The target was a heavy metal-associated domain-containing protein from Ferrovibrio.

Target sequence: MYVLSIEGMTCEACKRAISTAIGLAAPGIPFEVDLARNQVRFNALPTTAQATVRNAIRDAGYGILETGSR

Starting antibody Fv, numbered sequentially along each chain: VH: QVHLVQSGSELKKPGASVKVSCKASGYTFTEYAMKWVRQAPGQGLEWMGWIDPEDGYTAYAQGFTGRFVFSLDTSVDTAFLEISSLKTEDTGIYYCATIYVEDDDDDDDVYRQTSVWGRGTLVTVSS VL: QSVLTQPPSASGTPGQSVNISCSGSSSLIRDNDLYWYQQLPGTAPKLLIYRFTKRPSGVPDRFSGSKSDTSASLAISGLRSEDEADYYCATFDPSIRQNLFGGGTKLTVL

Structure prediction before any mutation:
Amino acid sequence: MYVLSIEGMTCEACKRAISTAIGLAAPGIPFEVDLARNQVRFNALPTTAQATVRNAIRDAGYGILETGSR
Amino acid sequence: QVHLVQSGSELKKPGASVKVSCKASGYTFTEYAMKWVRQAPGQGLEWMGWIDPEDGYTAYAQGFTGRFVFSLDTSVDTAFLEISSLKTEDTGIYYCATIYVEDDDDDDDVYRQTSVWGRGTLVTVSS
Amino acid sequence: QSVLTQPPSASGTPGQSVNISCSGSSSLIRDNDLYWYQQLPGTAPKLLIYRFTKRPSGVPDRFSGSKSDTSASLAISGLRSEDEADYYCATFDPSIRQNLFGGGTKLTVL
């Protein structure tokens, strides 16, 4: 499991923007956006896609407080 | 027992350089962004920017995109701030900080944030 | 440029309550994450409130936060002399990928 704690993701519009950015950057990889925990979670994210996903979130303008493979 | 330990005070002349260190302990260094904050004497706090130890990504706030460089040594869990071509207006206290995420002890589905700050490094730039 | 505005000072007496305001555009307040920091004299800042209303471990519930579309408020009830400090609101602004601080409020406990 790969978990990202997002800074600035406080609303449904924010969740949609982040979801769109990830979906474009890593097509076909399932993920959950948890607004209450301020997290994006992947059951399995290939190591080769991890940087791409982080950059998609940053390019959408959001901060990453915590990253980690679980 | 998450700690950020900063290097000691610096007295410098204009035109010199300084490198402030911030050593992390008690957590996995590569998992949390490191933020830098400046406070000039008698003034408020200013966010300078942040660096992600996972991949070295940096974001500098406006006004900090020139002479200010964030760097890391992940072998010793240490972040650095380097200021080149020092000016007297660079005088101030420089803090490193992270927002640390912890789980609720009684609920695995709930977690909390806290902040961890270094004690600050006073940099004095004086002719 | 994005700006968070705080009153430069506030005061109260021991045992009373005080509110410290933080105002800005709706894009800075309503649509962003918002924090409150306490800076005791001669010390590093300490996070009191994150996500508008949540407290870190060890922050007593006499510190509370609230928000509207263009403002946030830190309420401190049961004022104590050790609450005399500078208080800063802060946001993370996605348009600049950065946190911003308000100008700070010096709280005096008389």

All structures and binding effects described here came from computation, not experiment.

The first variant, VH D55W in CDR-H2, greatly underperformed the starting design in silico. The aspartate had formed salt bridges with the target's helical R54 and R58, and with tryptophan the model found no reliable binding arrangement. A bulky, neutral ring was probably a poor substitute for a carboxylate between arginines.

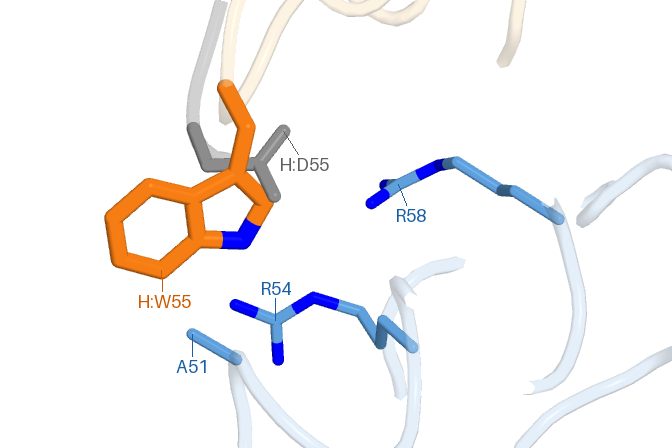
VH D55W near target R54 and R58, with the old side chain gray, the new one orange and target residues blue. Dashes in these pictures mark polar contacts in a single prediction; a bond that most other predictions lack is treated as absent in the text.

Combining VH V110P and Y111F in CDR-H3 with VL D33K in CDR-L1 brought a large predicted loss. VH V110 had grazed target R37, VH Y111 had rested against target Q39, and VL D33 had touched target T10. The variant could not be placed with confidence, and no substitution could be singled out.

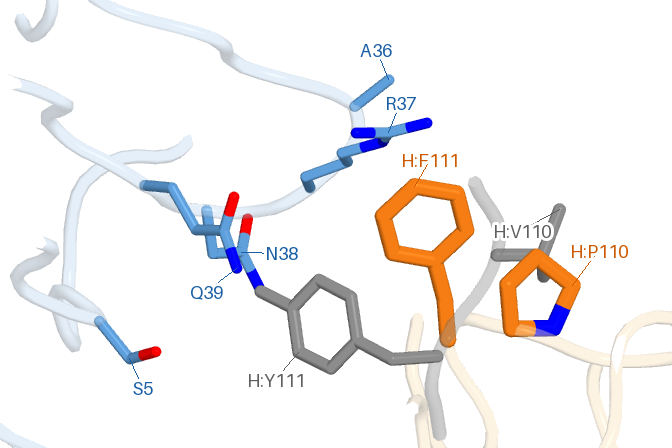
VH V110P and Y111F near target R37, N38 and Q39.

With VL N99Y in CDR-L3, the predicted effect was strongly negative. The asparagine had hydrogen-bonded to target E7, which also engaged VH K35 and VL Y35. No dependable complex emerged, suggesting that tyrosine was too large for this crowded polar site.

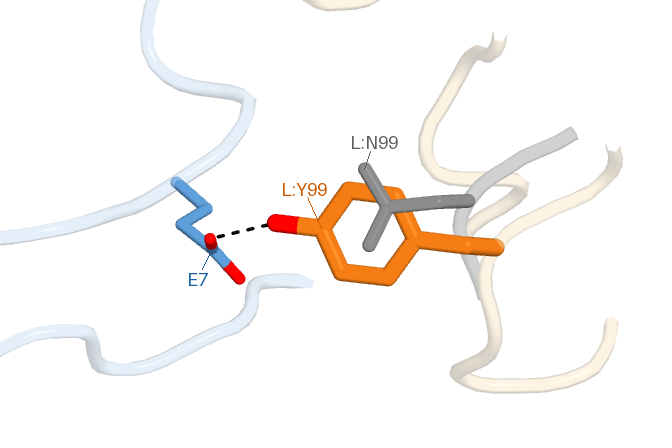
VL N99Y beside target E7.

VH Q113G in CDR-H3 made the antibody far less likely to bind, by the model. The glutamine had only brushed target N38 and L65, so its contacts hardly explained why the binding arrangement became uncertain. Glycine may have loosened the loop.

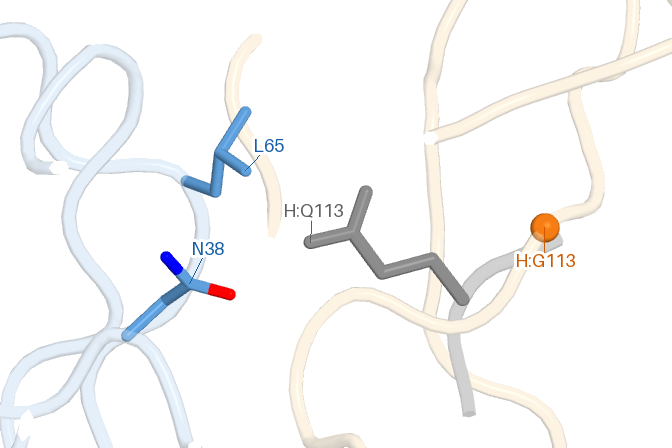
VH Q113G near target N38 and L65.

The modelled interface improved with VL F92W in CDR-L3. Tryptophan kept phenylalanine's contacts with target E7, Y62 and G63, reached target G8, and hydrogen-bonded to the backbone of target G61. Glycines leave the backbone accessible, which probably suited a broad ring with an NH donor. Elsewhere, VH E54 gained contact with target T67, while VL P94 lost touch with target Y62. This variant became the current lead.

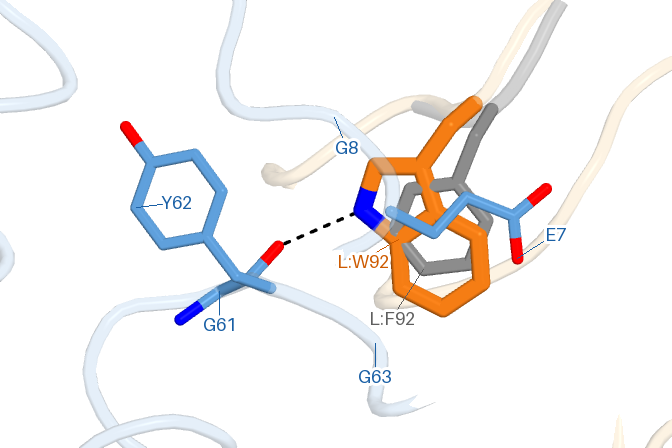
VL F92W among target E7, G8, G61, Y62 and G63.

A variant with VH E54L and Y57R in CDR-H2 and VL W92N underperformed the current lead by a wide margin in silico. VH E54 had lain against target R54 and T67, and VH Y57 against target R58. No trustworthy complex was obtained. Removing the tryptophan ring or bringing arginine near target R58 could each have hurt, but the effects were inseparable.

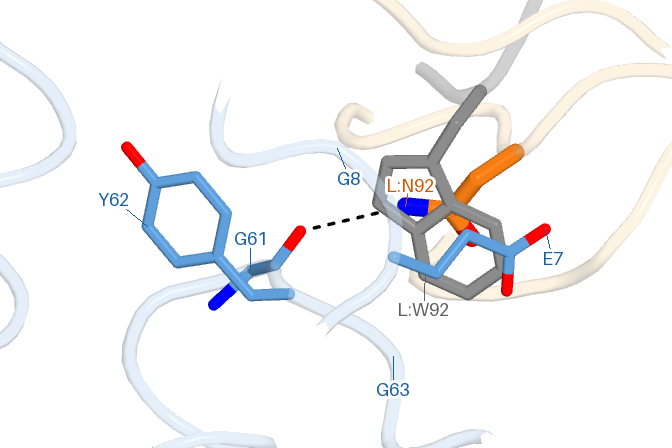
VL W92N near target E7, G8, G61, Y62 and G63.

On its own, VH E54F gave a predicted gain. Phenylalanine retained contact with target R54 and T67 and also reached target Y2. The glutamate had formed no salt bridge, so exchanging its charge for an aromatic surface apparently cost little and covered more of the target. The current lead now carried VL F92W and VH E54F.

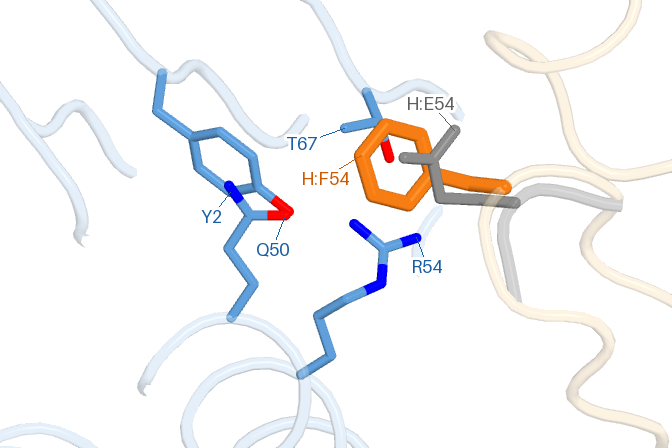
VH E54F among target Y2, R54 and T67.

Tested on this new background, VL N99Y again produced a large predicted loss. Asparagine had still been hydrogen-bonded to target E7, and tyrosine again left the complex unresolved.

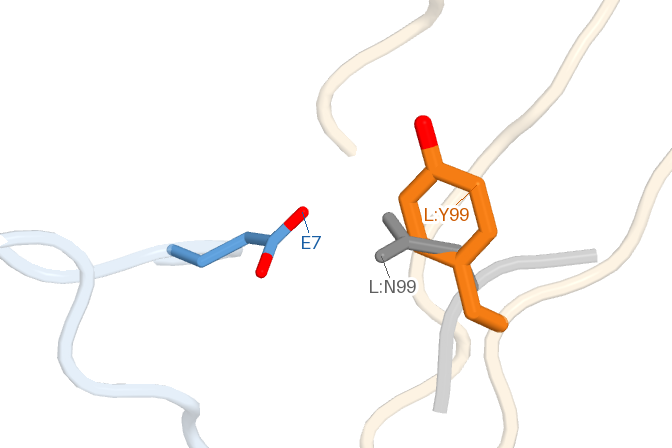
VL N99Y and target E7.

With VL N99R, the modelled interface deteriorated sharply. Arginine did replace the hydrogen bond to target E7 with a salt bridge, but VL R51 and R97 lost hydrogen bonds to the backbone of target L35 and D59, respectively. Together with the tyrosine results, this suggested that the position needed a compact side chain more than a complementary charge.

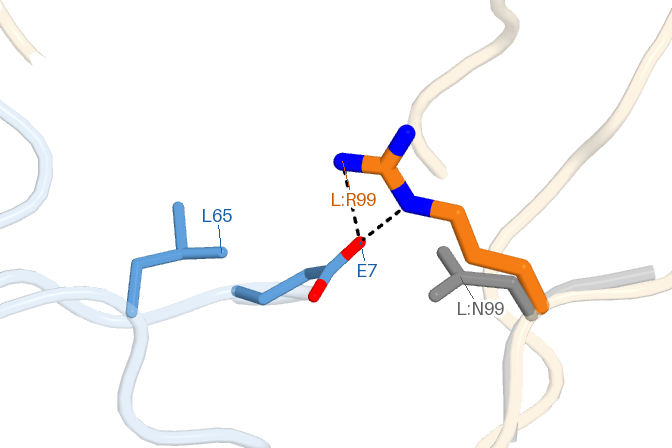
VL N99R near target E7 and L65.

VL D33K, this time alone, had a negative predicted effect. The aspartate had touched target T10 and hydrogen-bonded to the backbone of target G8. Lysine kept the former contact, dropped the latter, and hydrogen-bonded to target N38 and the backbone of target L35. VL R51 lost its bonds to those same partners, so the lysine seemed to compete with a neighbor.

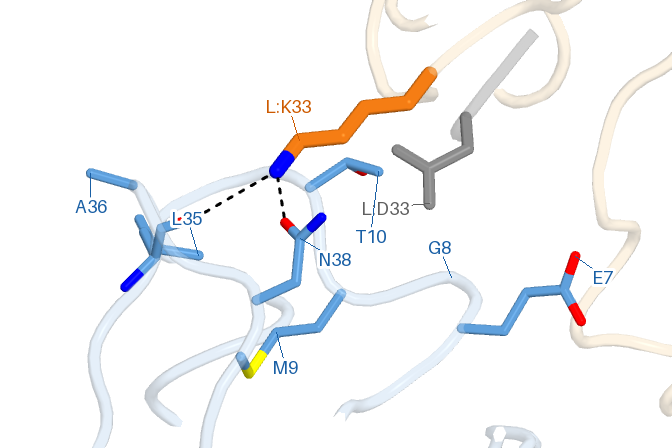
VL D33K near target G8, T10, L35 and N38.

VL R51L in CDR-L2 left the design much less likely to bind, by the model. The arginine had hydrogen-bonded to target N38 and the backbone of target L35 and A36. Leucine's side chain cannot donate such bonds, which plausibly explained why no convincing complex formed.

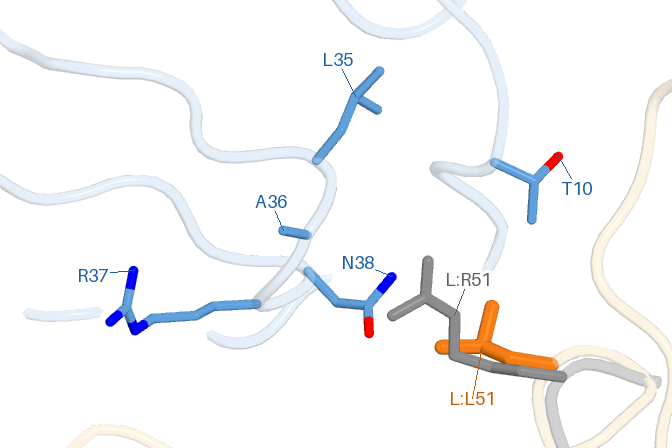
VL R51L near target L35, A36 and N38.

A large predicted loss followed VH Y32W in CDR-H1. Tryptophan still lay against target E66 but lacked tyrosine's hydrogen bond to it. VH E31 and F54 also lost contact with target T67, and VH F54 with target Y2, suggesting that the larger ring disturbed the surrounding fit.

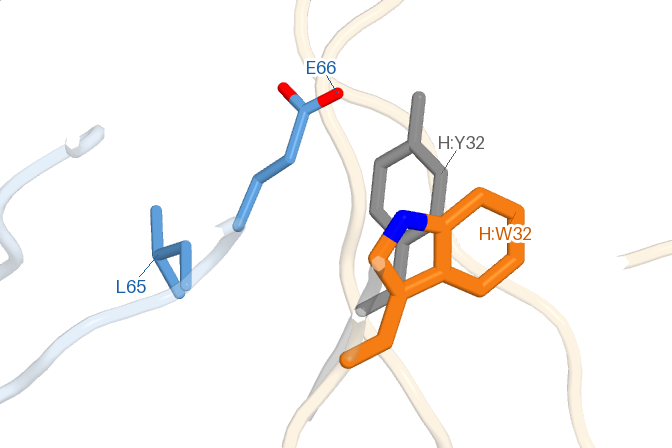
VH Y32W beside target L65 and E66.

VH D52Y in CDR-H2 underperformed badly in silico. Salt bridges to target R54 and R58 gave way to hydrogen bonds with target T67. Meanwhile, VH E31 and F54 lost their side-on contact with that threonine, and VH F54 left target Y2. The new bonds apparently could not repay the lost charge pairing and displaced neighbors.

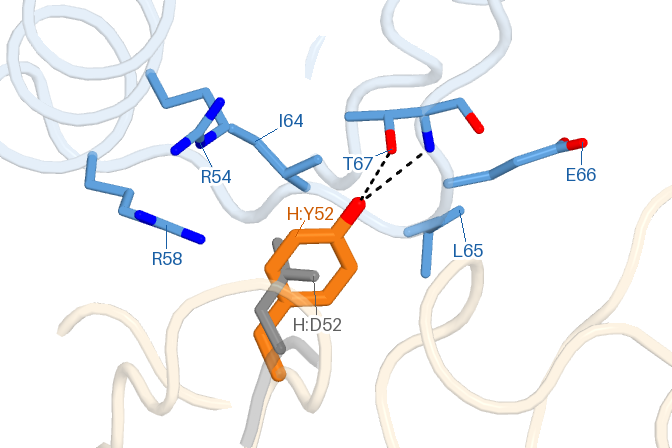
VH D52Y near target R54, R58 and T67.

Together, VH Y32F, VH Y111K and VL D31L in CDR-L1 had an essentially neutral predicted effect, and the current lead was retained. Phenylalanine stayed against target E66 without the hydrogen bond. Lysine gave up tyrosine's contact with target R37 and only skimmed target Q39, while leucine lost a backbone hydrogen bond to target T10. Contacts of VH E31 with target T67 and VL R97 with target D59 also lapsed. Although compensation was possible, this suggested that bulk, more than the missing hydroxyl, had undermined VH Y32W.

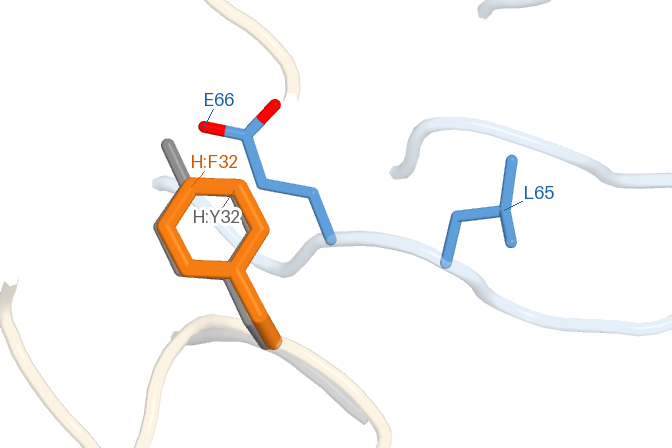
VH Y32F beside target L65 and E66.

The modelled interface deteriorated with VL Y35N in CDR-L1. Tyrosine had hydrogen-bonded to target E7, whereas asparagine made no lasting contact with the target. Though also a donor, it was presumably too short to reach.

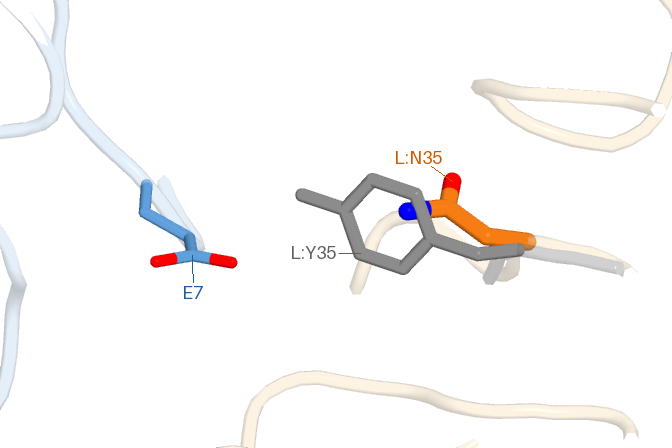
VL Y35N near target E7.

The combination of VH D103Y and Q113R in CDR-H3 with VL R97L in CDR-L3 outperformed the current lead in silico. Where aspartate had made no persistent contact, VH Y103 hydrogen-bonded to target E66 and leaned against target R70. VH R113 turned a glancing contact with target N38 into a hydrogen bond. VL L97 gave up hydrogen bonds to the backbone of target R58 and D59 but nestled against target R58, G61 and Y62. Longer reach in CDR-H3 and less positive charge near target R58 may both have helped, though no substitution was isolated. All three were carried forward.

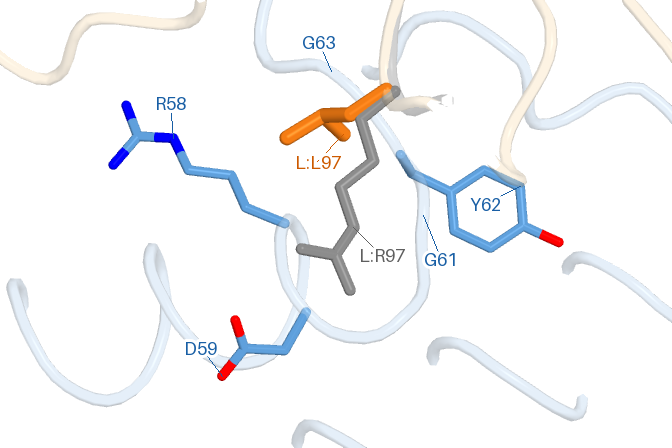
VL R97L near target R58, D59, G61 and Y62.

That variant was the best overall. With VH E54F, D103Y and Q113R and VL F92W and R97L, it had a confidently modelled interface and was predicted to be far more likely to bind than the starting design.

Final sequence: VH: QVHLVQSGSELKKPGASVKVSCKASGYTFTEYAMKWVRQAPGQGLEWMGWIDPFDGYTAYAQGFTGRFVFSLDTSVDTAFLEISSLKTEDTGIYYCATIYVEYDDDDDDVYRRTSVWGRGTLVTVSS VL: QSVLTQPPSASGTPGQSVNISCSGSSSLIRDNDLYWYQQLPGTAPKLLIYRFTKRPSGVPDRFSGSKSDTSASLAISGLRSEDEADYYCATWDPSILQNLFGGGTKLTVL

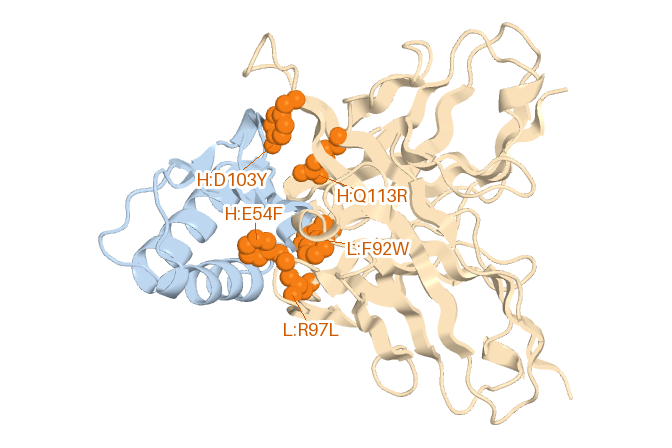
The final complex, with the target pale blue, the antibody pale orange and side chains differing from the start as orange spheres.

For this target, the predictions favored aspartates at VH 52 and 55 opposite target R54 and R58. Around target E7, they favored donors of the appropriate length: compact VL N99 and far-reaching VL Y35, alongside the untested VH K35. Arginine at VL 51 suited target N38 and the backbone of target L35 and A36, while VH E31 and A33 held the target's L65–T67 strand through backbone hydrogen bonds.

Aromatic surface was favored at VL 92, where tryptophan covered the glycine-rich patch, and at VH 54, where phenylalanine reached target Y2. VH 32 appeared to accept a ring no larger than tyrosine's. VH Y103, VH R113 and VL L97 were supported only as a set. The predictions argued against bulky replacements at VH 52, VH 55 and VL 99, against stripping the side chain from VH 113, and against new bonds made at a neighbor's expense, as with lysine at VL 33.